# Side-chain substitutions in a nanobody against a DUF302 protein

The target was a DUF302 domain-containing protein from Chitinophagia; the sequence used may represent a single domain.

Target sequence: MKVEKTILPPAVLVSLYKDSLVLAEKEIKPVKIAENKLPGREKETISEASEMASPIKYLGDHHKKILVVVNDPASVYLNETDFILLTSILNACRLTIADIALINVGNQKASLHEMLTKLPSLLVIAFDLDSKALKIKLPTTLYKTTPLGETNLLFSAALSSMQGSSTDAKKEKGKLWSVLKQIFQL

Starting nanobody (VHH) sequence: EVQLVESGGGLVQAGGSLRLSCAASGFTVSRNNMYWYRQAPGKEREWVAAIDTDGGTFYADSVKGRFTISRDNSKNTVYLQMNSLKPEDTAVYYCNVHIPGDDEFGDAYWGQGTQVTVSS

Folding the sequences together gives this model.
Amino acid sequence: MKVEKTILPPAVLVSLYKDSLVLAEKEIKPVKIAENKLPGREKETISEASEMASPIKYLGDHHKKILVVVNDPASVYLNETDFILLTSILNACRLTIADIALINVGNQKASLHEMLTKLPSLLVIAFDLDSKALKIKLPTTLYKTTPLGETNLLFSAALSSMQGSSTDAKKEKGKLWSVLKQIFQL
Amino acid sequence: EVQLVESGGGLVQAGGSLRLSCAASGFTVSRNNMYWYRQAPGKEREWVAAIDTDGGTFYADSVKGRFTISRDNSKNTVYLQMNSLKPEDTAVYYCNVHIPGDDEFGDAYWGQGTQVTVSS
């Protein structure tokens, strides 16, 4: 079996290793948020912080530092038809669910900042969400990557708008595919 | 032509084990990400496990530690070993693959499913 293993496009891999060409097998350490005492110091004690400080639920293992954010209030993560489409999109990019963290903000409240603090990422793909929903002050421009620190942010229309065989659905798929080809150099 | 045929389902007591098979034809399982899904009565189909082309395996939280996906490339077959089964695991189990086609994101192919029933 001689499957060429190309996890991320070379340009993305180069950006990952640029500052540390020593090829650190150990990753860049996330910036530790200093815990400052509060005026009341109630007890945001260590025991609470260590056990229940991680309320954000997600699916996947985040192996490629990719965050996928969706808004599906009726589901734990994503309804069946949209999840199947998401896996098709990932497969086309030569990715699987393990490469991402899928977060549904329709049933939990989390800002993009909170999500990136828990899951530092190189790429965020937000479906059917705008900057206001993510609590950031960037313009919402669909299908155009926008840098946010070390992260590239991509807004997409709803997965549901890409379902079926209508002209509008195919057009929406094409817009997303065009930008994903650029990101992943496909 | 792409085909997926699941087998190995059946009735088993809680705590028991089953091994499901997905025999594939028309494509090479080692060159495609392969998936197991399940559908309980009255519910939507949900993802259970995946194996990627590099042999990495991934699981939904509800089955992690109990289920193991694997493949045998010489038989072009994917397996799901299910241990410590619970009544909540009762479902029709489907094998799935996404293969390049006319759509930009490829086509999804499914088997007909195999029933797993876990009695208490």

The site comprised a mostly helical stretch from Glu80 to Ala92, the segment Leu95 to Asp99, a loop around Asp61 and His63, and a helix bearing Lys173, Leu176 and Trp177. Residues are numbered sequentially along each chain, without an antibody scheme. All structures and effects on binding came from computation, not experiment. Each variant was made from and compared with the baseline, the best design up to that point.

## CDR2 and the flanks of CDR3

Variant 1 was F58T+D102P. Binder Phe58 had rested against target Ala98, while Asp102 had no persistent contact. The pair was predicted to boost binding greatly and was adopted. Thr58 hydrogen-bonded to target Asp61 and lay against Ile97 and Ala98, and binder Tyr35 gained contact with target Thr87. A small hydroxyl side chain plausibly suited this partly polar patch, although Pro102, still without a partner, may have stiffened CDR3.

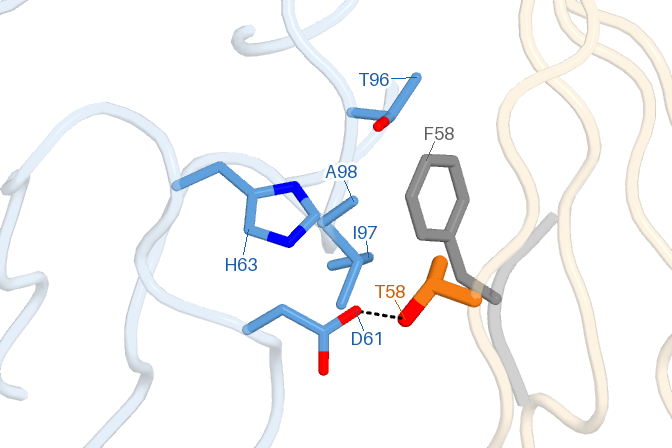
F58T near target Asp61, Ile97 and Ala98, with the old side chain in gray, the new in orange and target residues in blue. Throughout, dashed lines are the polar contacts of just the one model drawn; only those that persist from model to model count as bonds in the text.

Variant 2 carried G56R+D107T+A108I. Of the replaced residues, only Ala108 had reached the target, grazing Ile84. The combination was expected to enhance affinity and became the baseline. Arg56 formed a salt bridge with target Asp99 despite the nearby positive charge of target Lys64. Ile108 brushed Ile84 and Ser88, and Thr107 remained unengaged. The new ion pair may have outweighed one lost between binder Lys64 and target Asp61.

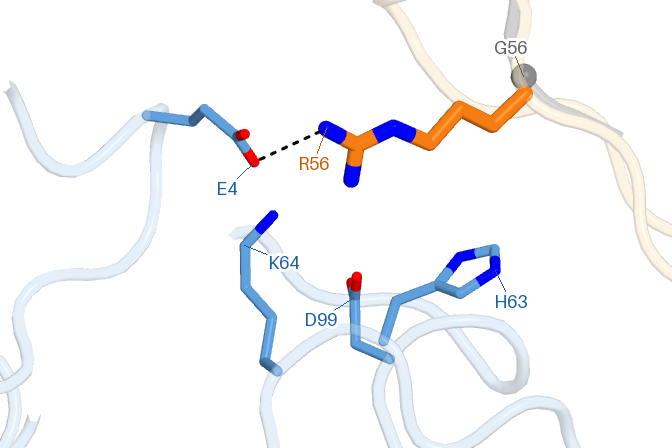
G56R near target His63, Lys64 and Asp99.

## CDR1 and CDR2 along target Thr87 to Asp99

Variant 3 combined N33L+Y35Q+D52N. Binder Asn33 had hydrogen-bonded to target Asn91 and the Leu95 backbone and touched Thr96; Tyr35 had met Thr87, and Asp52 had grazed Thr96. These substitutions were predicted to be deleterious. Leu33 touched Asn91 without either hydrogen bond, and Gln35 scarcely reached Thr87. Closer contact between Asn52 and target Thr96, and the return of the binder Lys64 salt bridge, apparently did not compensate.

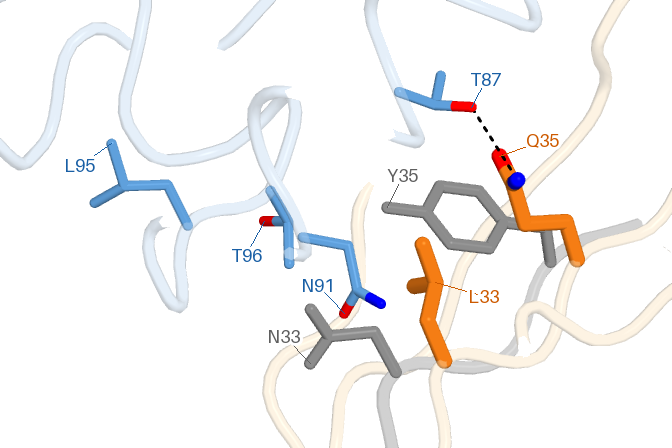
N33L+Y35Q with target Thr87, Asn91, Leu95 and Thr96.

Variant 4, N33I+T58H, replaced the same asparagine along with the threonine bonded to target Asp61. It was expected to reduce affinity sharply. Ile33 lay against Asn91 and Thr96, and His58 against Ala98 alone. Neither kept its predecessor's hydrogen bonding, and binder Arg56 lost its salt bridge, so the likely cost was a loss of polar pairing across both loops.

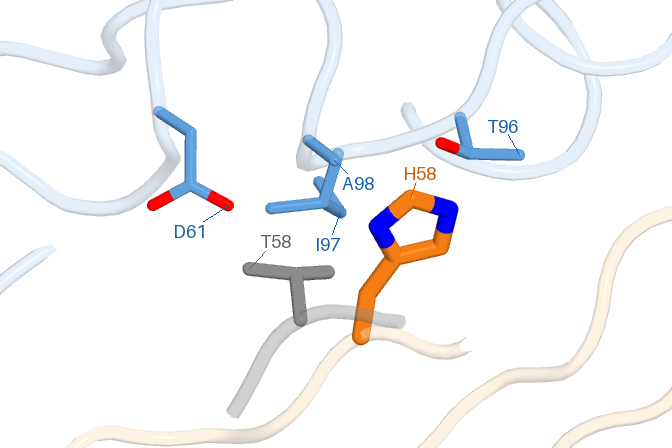
T58H with target Asp61, Ile97 and Ala98.

In variant 5, R56D+T58L+H98S, the outgoing Arg56 had paired with target Asp99, Thr58 had bonded to Asp61, and His98 had leaned on Ser88 and Asn91. Binding was predicted to diminish greatly. Asp56 only skimmed target His63, Leu58 kept just Ile97, and Ser98 just Ser88. Framework contacts with target Glu80 and Ile97 also thinned. An acid near Asp99 and the missing hydroxyl could both have contributed.

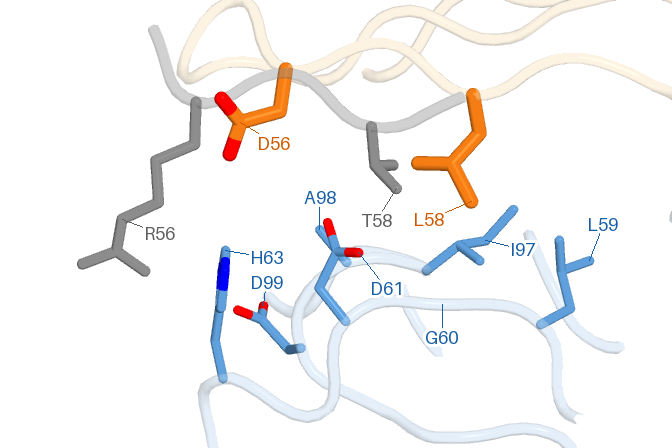
T58L+R56D among target Asp61, His63, Ile97 and Asp99.

## The CDR3 tip and the surrounding loops

Variant 6 introduced D52Y+D54E+F105H. Binder Phe105 had nestled among target Ser88, Ile89, Lys173 and Trp177, whereas Asp52 had grazed Thr96 and Asp54 had no stable partner. The set was expected to hurt badly. The complex could not be modelled reliably, leaving no contacts to explain the result.

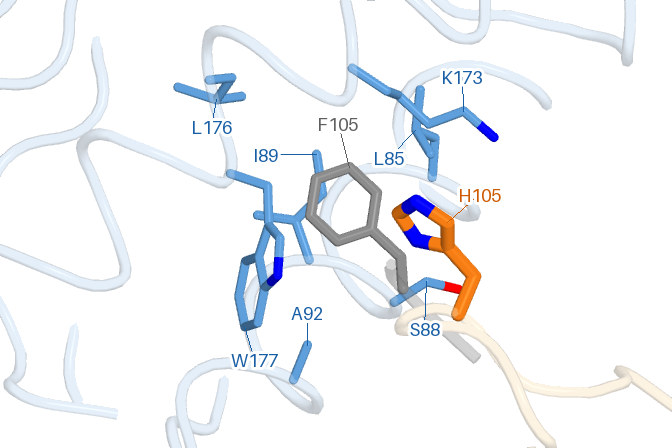
F105H with target Ser88, Ile89, Lys173 and Trp177.

Variant 7, R56Q+T58H+I108Y, altered the binder's partners for target Asp99 and Asp61 and its light contact with Ile84 and Ser88. It was predicted to be strongly deleterious. Again no dependable binding mode emerged. His58 was shared with variant 4, suggesting a poor fit there, although it was never tested alone.

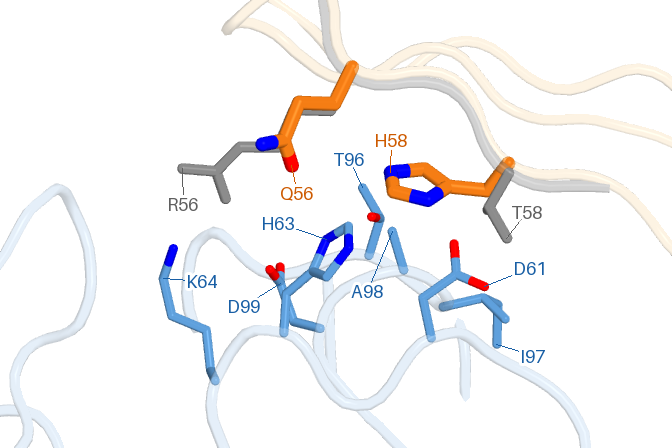
T58H+R56Q superimposed on the earlier design's pose, beside target Asp61, His63, Ala98 and Asp99.

Variant 8 was R56Q+F105M, replacing the arginine paired with target Asp99 and the ring lodged against Ile89 and Trp177. Reduced affinity was expected. Gln56 hydrogen-bonded to target His63 and Asp99, while Met105 touched Ile89, Ala92, Lys173 and Trp177 but not Ser88. A neutral amide and a flexible chain may have been imperfect substitutes for a charge and a rigid ring.

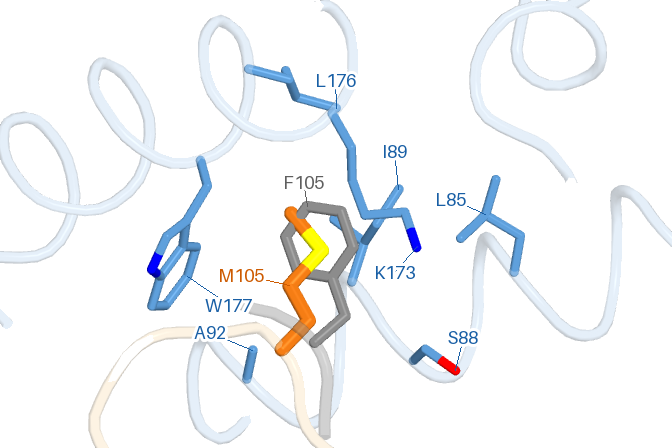
F105M with target Ile89, Ala92, Lys173 and Trp177.

Variant 9 joined Y35N+R56N+E104W at positions that had contacted target Thr87, Asp99 and Trp177, respectively. It was predicted to diminish binding markedly. Trp104 lay against Lys173 and Trp177, but Asn35 and Asn56 held no lasting contacts, and binder Asn33 lost its bond to the target Leu95 backbone. Both new asparagines were probably too short to reach the former partners.

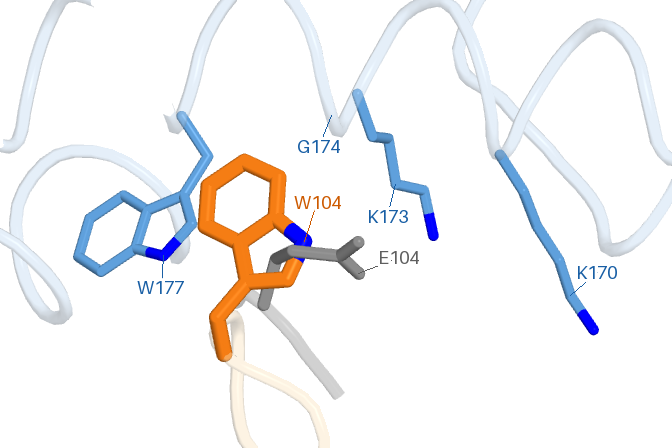
E104W beside target Lys170, Lys173 and Trp177.

Variant 10, D54V+R56T+F105V, changed the unengaged Asp54, the arginine facing target Asp99 and the phenylalanine between the target helices. It was expected to hurt. Val105 retained Ser88 and Lys173 but lost Ile89 and Trp177, Thr56 merely brushed His63 and Ala98, and Val54 stayed free. Shortening the side chains at 56 and 105 seemingly cost more than the restored salt bridge of binder Lys64 supplied.

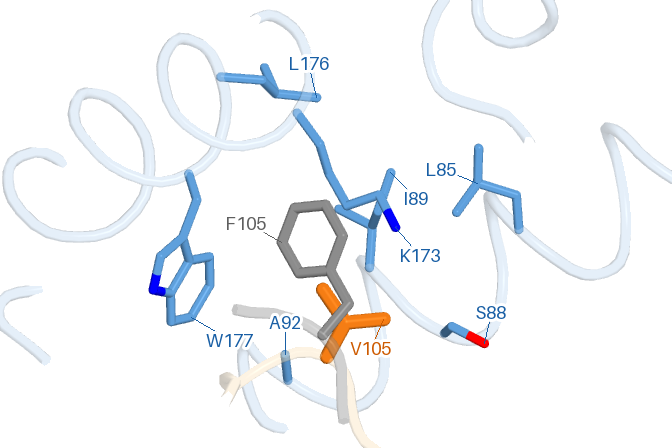
F105V with target Ser88, Ile89, Lys173 and Trp177.

## The target helix around Ser88

Variant 11 paired Y35N+I108L. Binder Tyr35 had rested on target Thr87, and Ile108 had skimmed Ile84 and Ser88. The pair was predicted to be deleterious. Asn35 made no stable contact, and Leu108 grazed only Ile84. Because position 108 had offered little contact, loss of the tyrosine was the likelier cause.

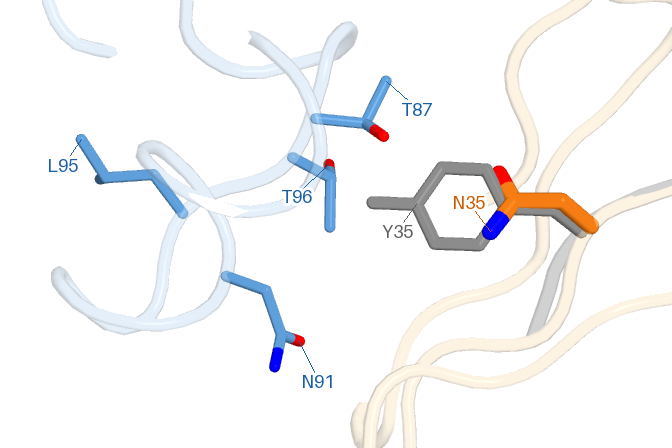
Y35N near target Thr87, Asn91 and Thr96.

In variant 12, T53L+H98L+E104P, the original His98 had touched target Ser88 and Asn91, Glu104 had touched Trp177, and Thr53 had no regular partner. The change was predicted to be neutral and was not retained. Leu98 kept the histidine's contacts and added Thr87, Pro104 still met Trp177, and Leu53 remained free. Preserved packing may explain the tolerance.

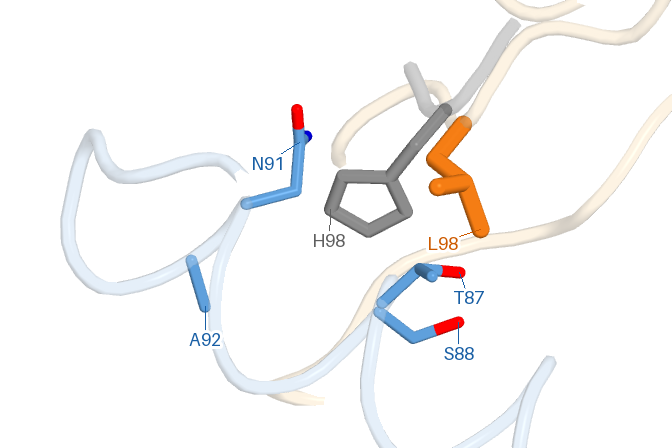
H98L facing target Thr87, Ser88 and Asn91.

Variant 13, E104D+F105L+I108V, trimmed Glu104 and Phe105, which had both contacted target Trp177, and Ile108 at the edge of Ile84 and Ser88. It was expected to reduce affinity. Asp104 hardly reached Trp177, Leu105 lost Ser88, and Val108 remained marginal. Looser packing probably outweighed a new hydrogen bond from binder His98 to the target Ser88 backbone.

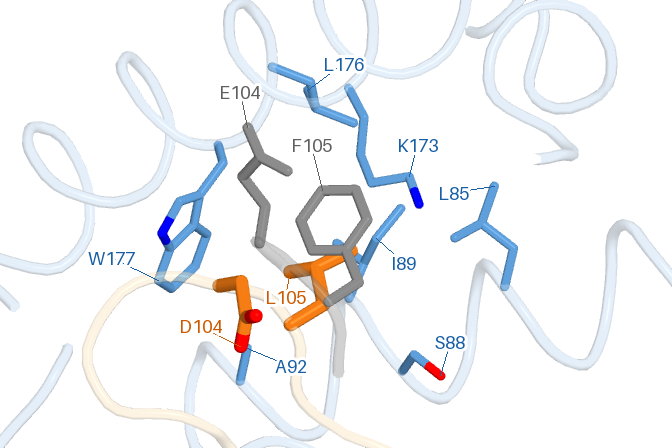
F105L+E104D with target Ser88, Ile89, Lys173 and Trp177.

Variant 14 carried T57A+H98N+I108N. Binder His98 had lain against target Ser88 and Asn91, while Thr57 had grazed Asp61 and Ile108 had grazed Ile84 and Ser88. The set was predicted to be beneficial and became the baseline. Asn98 hydrogen-bonded to Ser88 and Asn91, with a backbone bond to Asn91 as well, and Asn108 bonded to Ser88; Ala57 stayed peripheral. Amides both donate and accept hydrogen bonds, which likely suited this polar helix face.

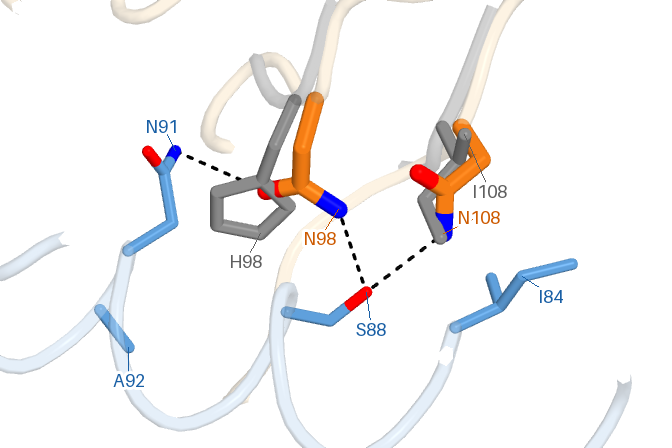
H98N+I108N facing target Ile84, Ser88 and Asn91.

## CDR3 against target Lys173 and Trp177

Variant 15 was Y59R+F105L. Binder Tyr59 had brushed target Leu59, and Phe105 now touched Leu176 as well as Ser88, Ile89, Lys173 and Trp177. Binding was predicted to diminish. Leu105 lost Ser88 and Leu176, and Arg59 found no partner. Binder Asn33 and Asn98 lost some packing, though Tyr35 gained a hydrogen bond to target Thr96. As in variant 13, leucine appeared to fill the pocket incompletely.

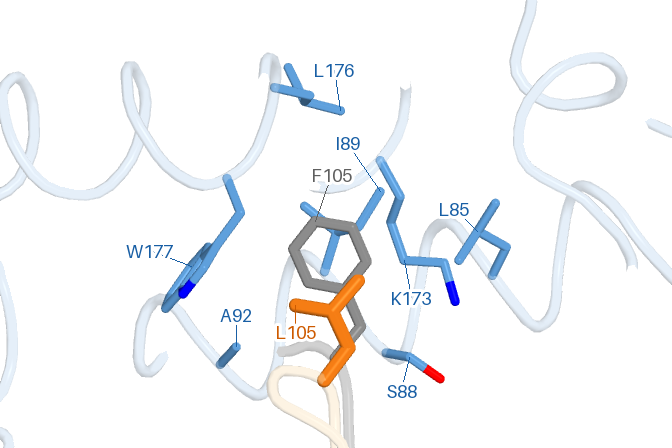
F105L with target Ser88, Ile89, Leu176 and Trp177.

Variant 16, D54E+Y59N+F105N, replaced the same two aromatic residues and the contact-free Asp54. It was expected to hurt severely. Of the new residues, only Asn105 reached the target, grazing Lys173. Binder Asp103 lost its salt bridge to that lysine, and Thr58 and Asn98 lost some packing. A small polar side chain was probably ill suited to the largely hydrophobic pocket.

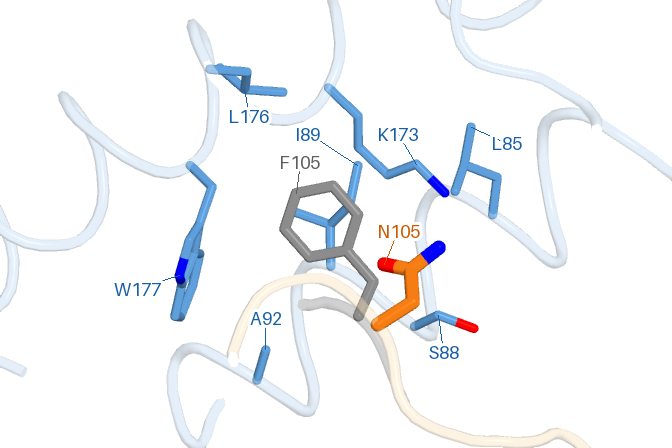
F105N with target Ile89, Lys173, Leu176 and Trp177.

Variant 17 comprised R31E+D103E+E104D. Binder Asp103 had formed a salt bridge with target Lys173, Glu104 had rested on Trp177, and Arg31 had no persistent contact. The set was predicted to be neutral, and the baseline stood. Asp104 kept Trp177, Glu31 stayed free, and Glu103 traded the salt bridge for a glancing contact with Lys170. That ion pair may have contributed little, or its loss was offset.

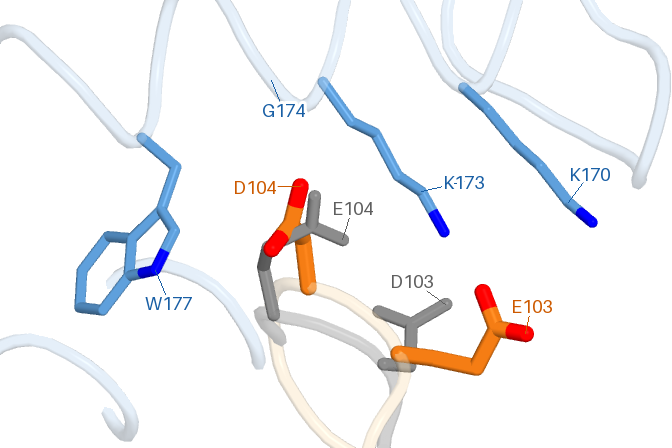
E104D+D103E beside target Lys170, Lys173 and Trp177.

## The complete interface

The best design was variant 14, which was expected to enhance affinity greatly over the start. It had accumulated G56R+T57A+F58T+H98N+D102P+D107T+A108N, and its interface was modelled with confidence.

Final sequence: EVQLVESGGGLVQAGGSLRLSCAASGFTVSRNNMYWYRQAPGKEREWVAAIDTDGRATYADSVKGRFTISRDNSKNTVYLQMNSLKPEDTAVYYCNVNIPGPDEFGTNYWGQGTQVTVSS

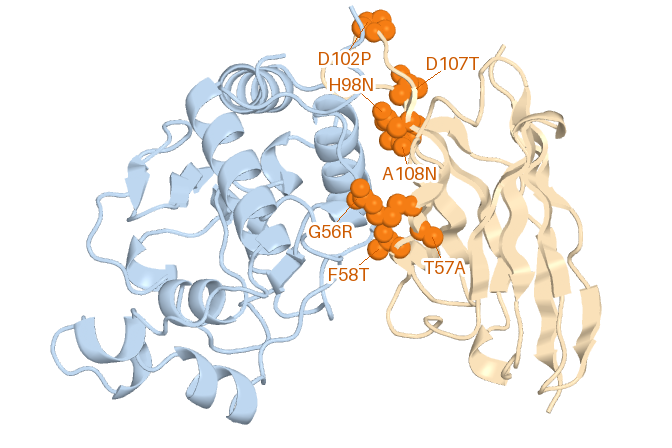
The final complex, with the target in pale blue, the binder in pale orange and side chains differing from the start as orange spheres.

The predictions favored a hydrophobic anchor supported by matched polar contacts, although substitutions always came in groups and individual roles remain inferred. The apparent anchor was binder Phe105, set among target Ser88, Ile89, Lys173, Leu176 and Trp177. Along the polar helix face, the preferred design offered Asn33, Asn98 and Asn108 to target Ser88 and Asn91, with Tyr35 reaching Thr87. In CDR2, the predictions favored a long, positive Arg56 opposite target Asp99 and a small hydroxyl-bearing Thr58 opposite target Asp61.

The framework contacts were never varied directly: binder Tyr37, Trp47 and Trp110 covered target Leu59, Phe83, Ile84 and Ile97, while Glu44 and Arg45 engaged target Glu80. Binder positions 31, 53, 103 and 104 tolerated some change, and position 98 accepted leucine in place of histidine. The predictions disfavored combinations that placed aliphatic residues at 33, shortened Tyr35, removed the positive charge at 56, put bulkier residues at 58, or exchanged Phe105 for anything smaller, more flexible or more polar.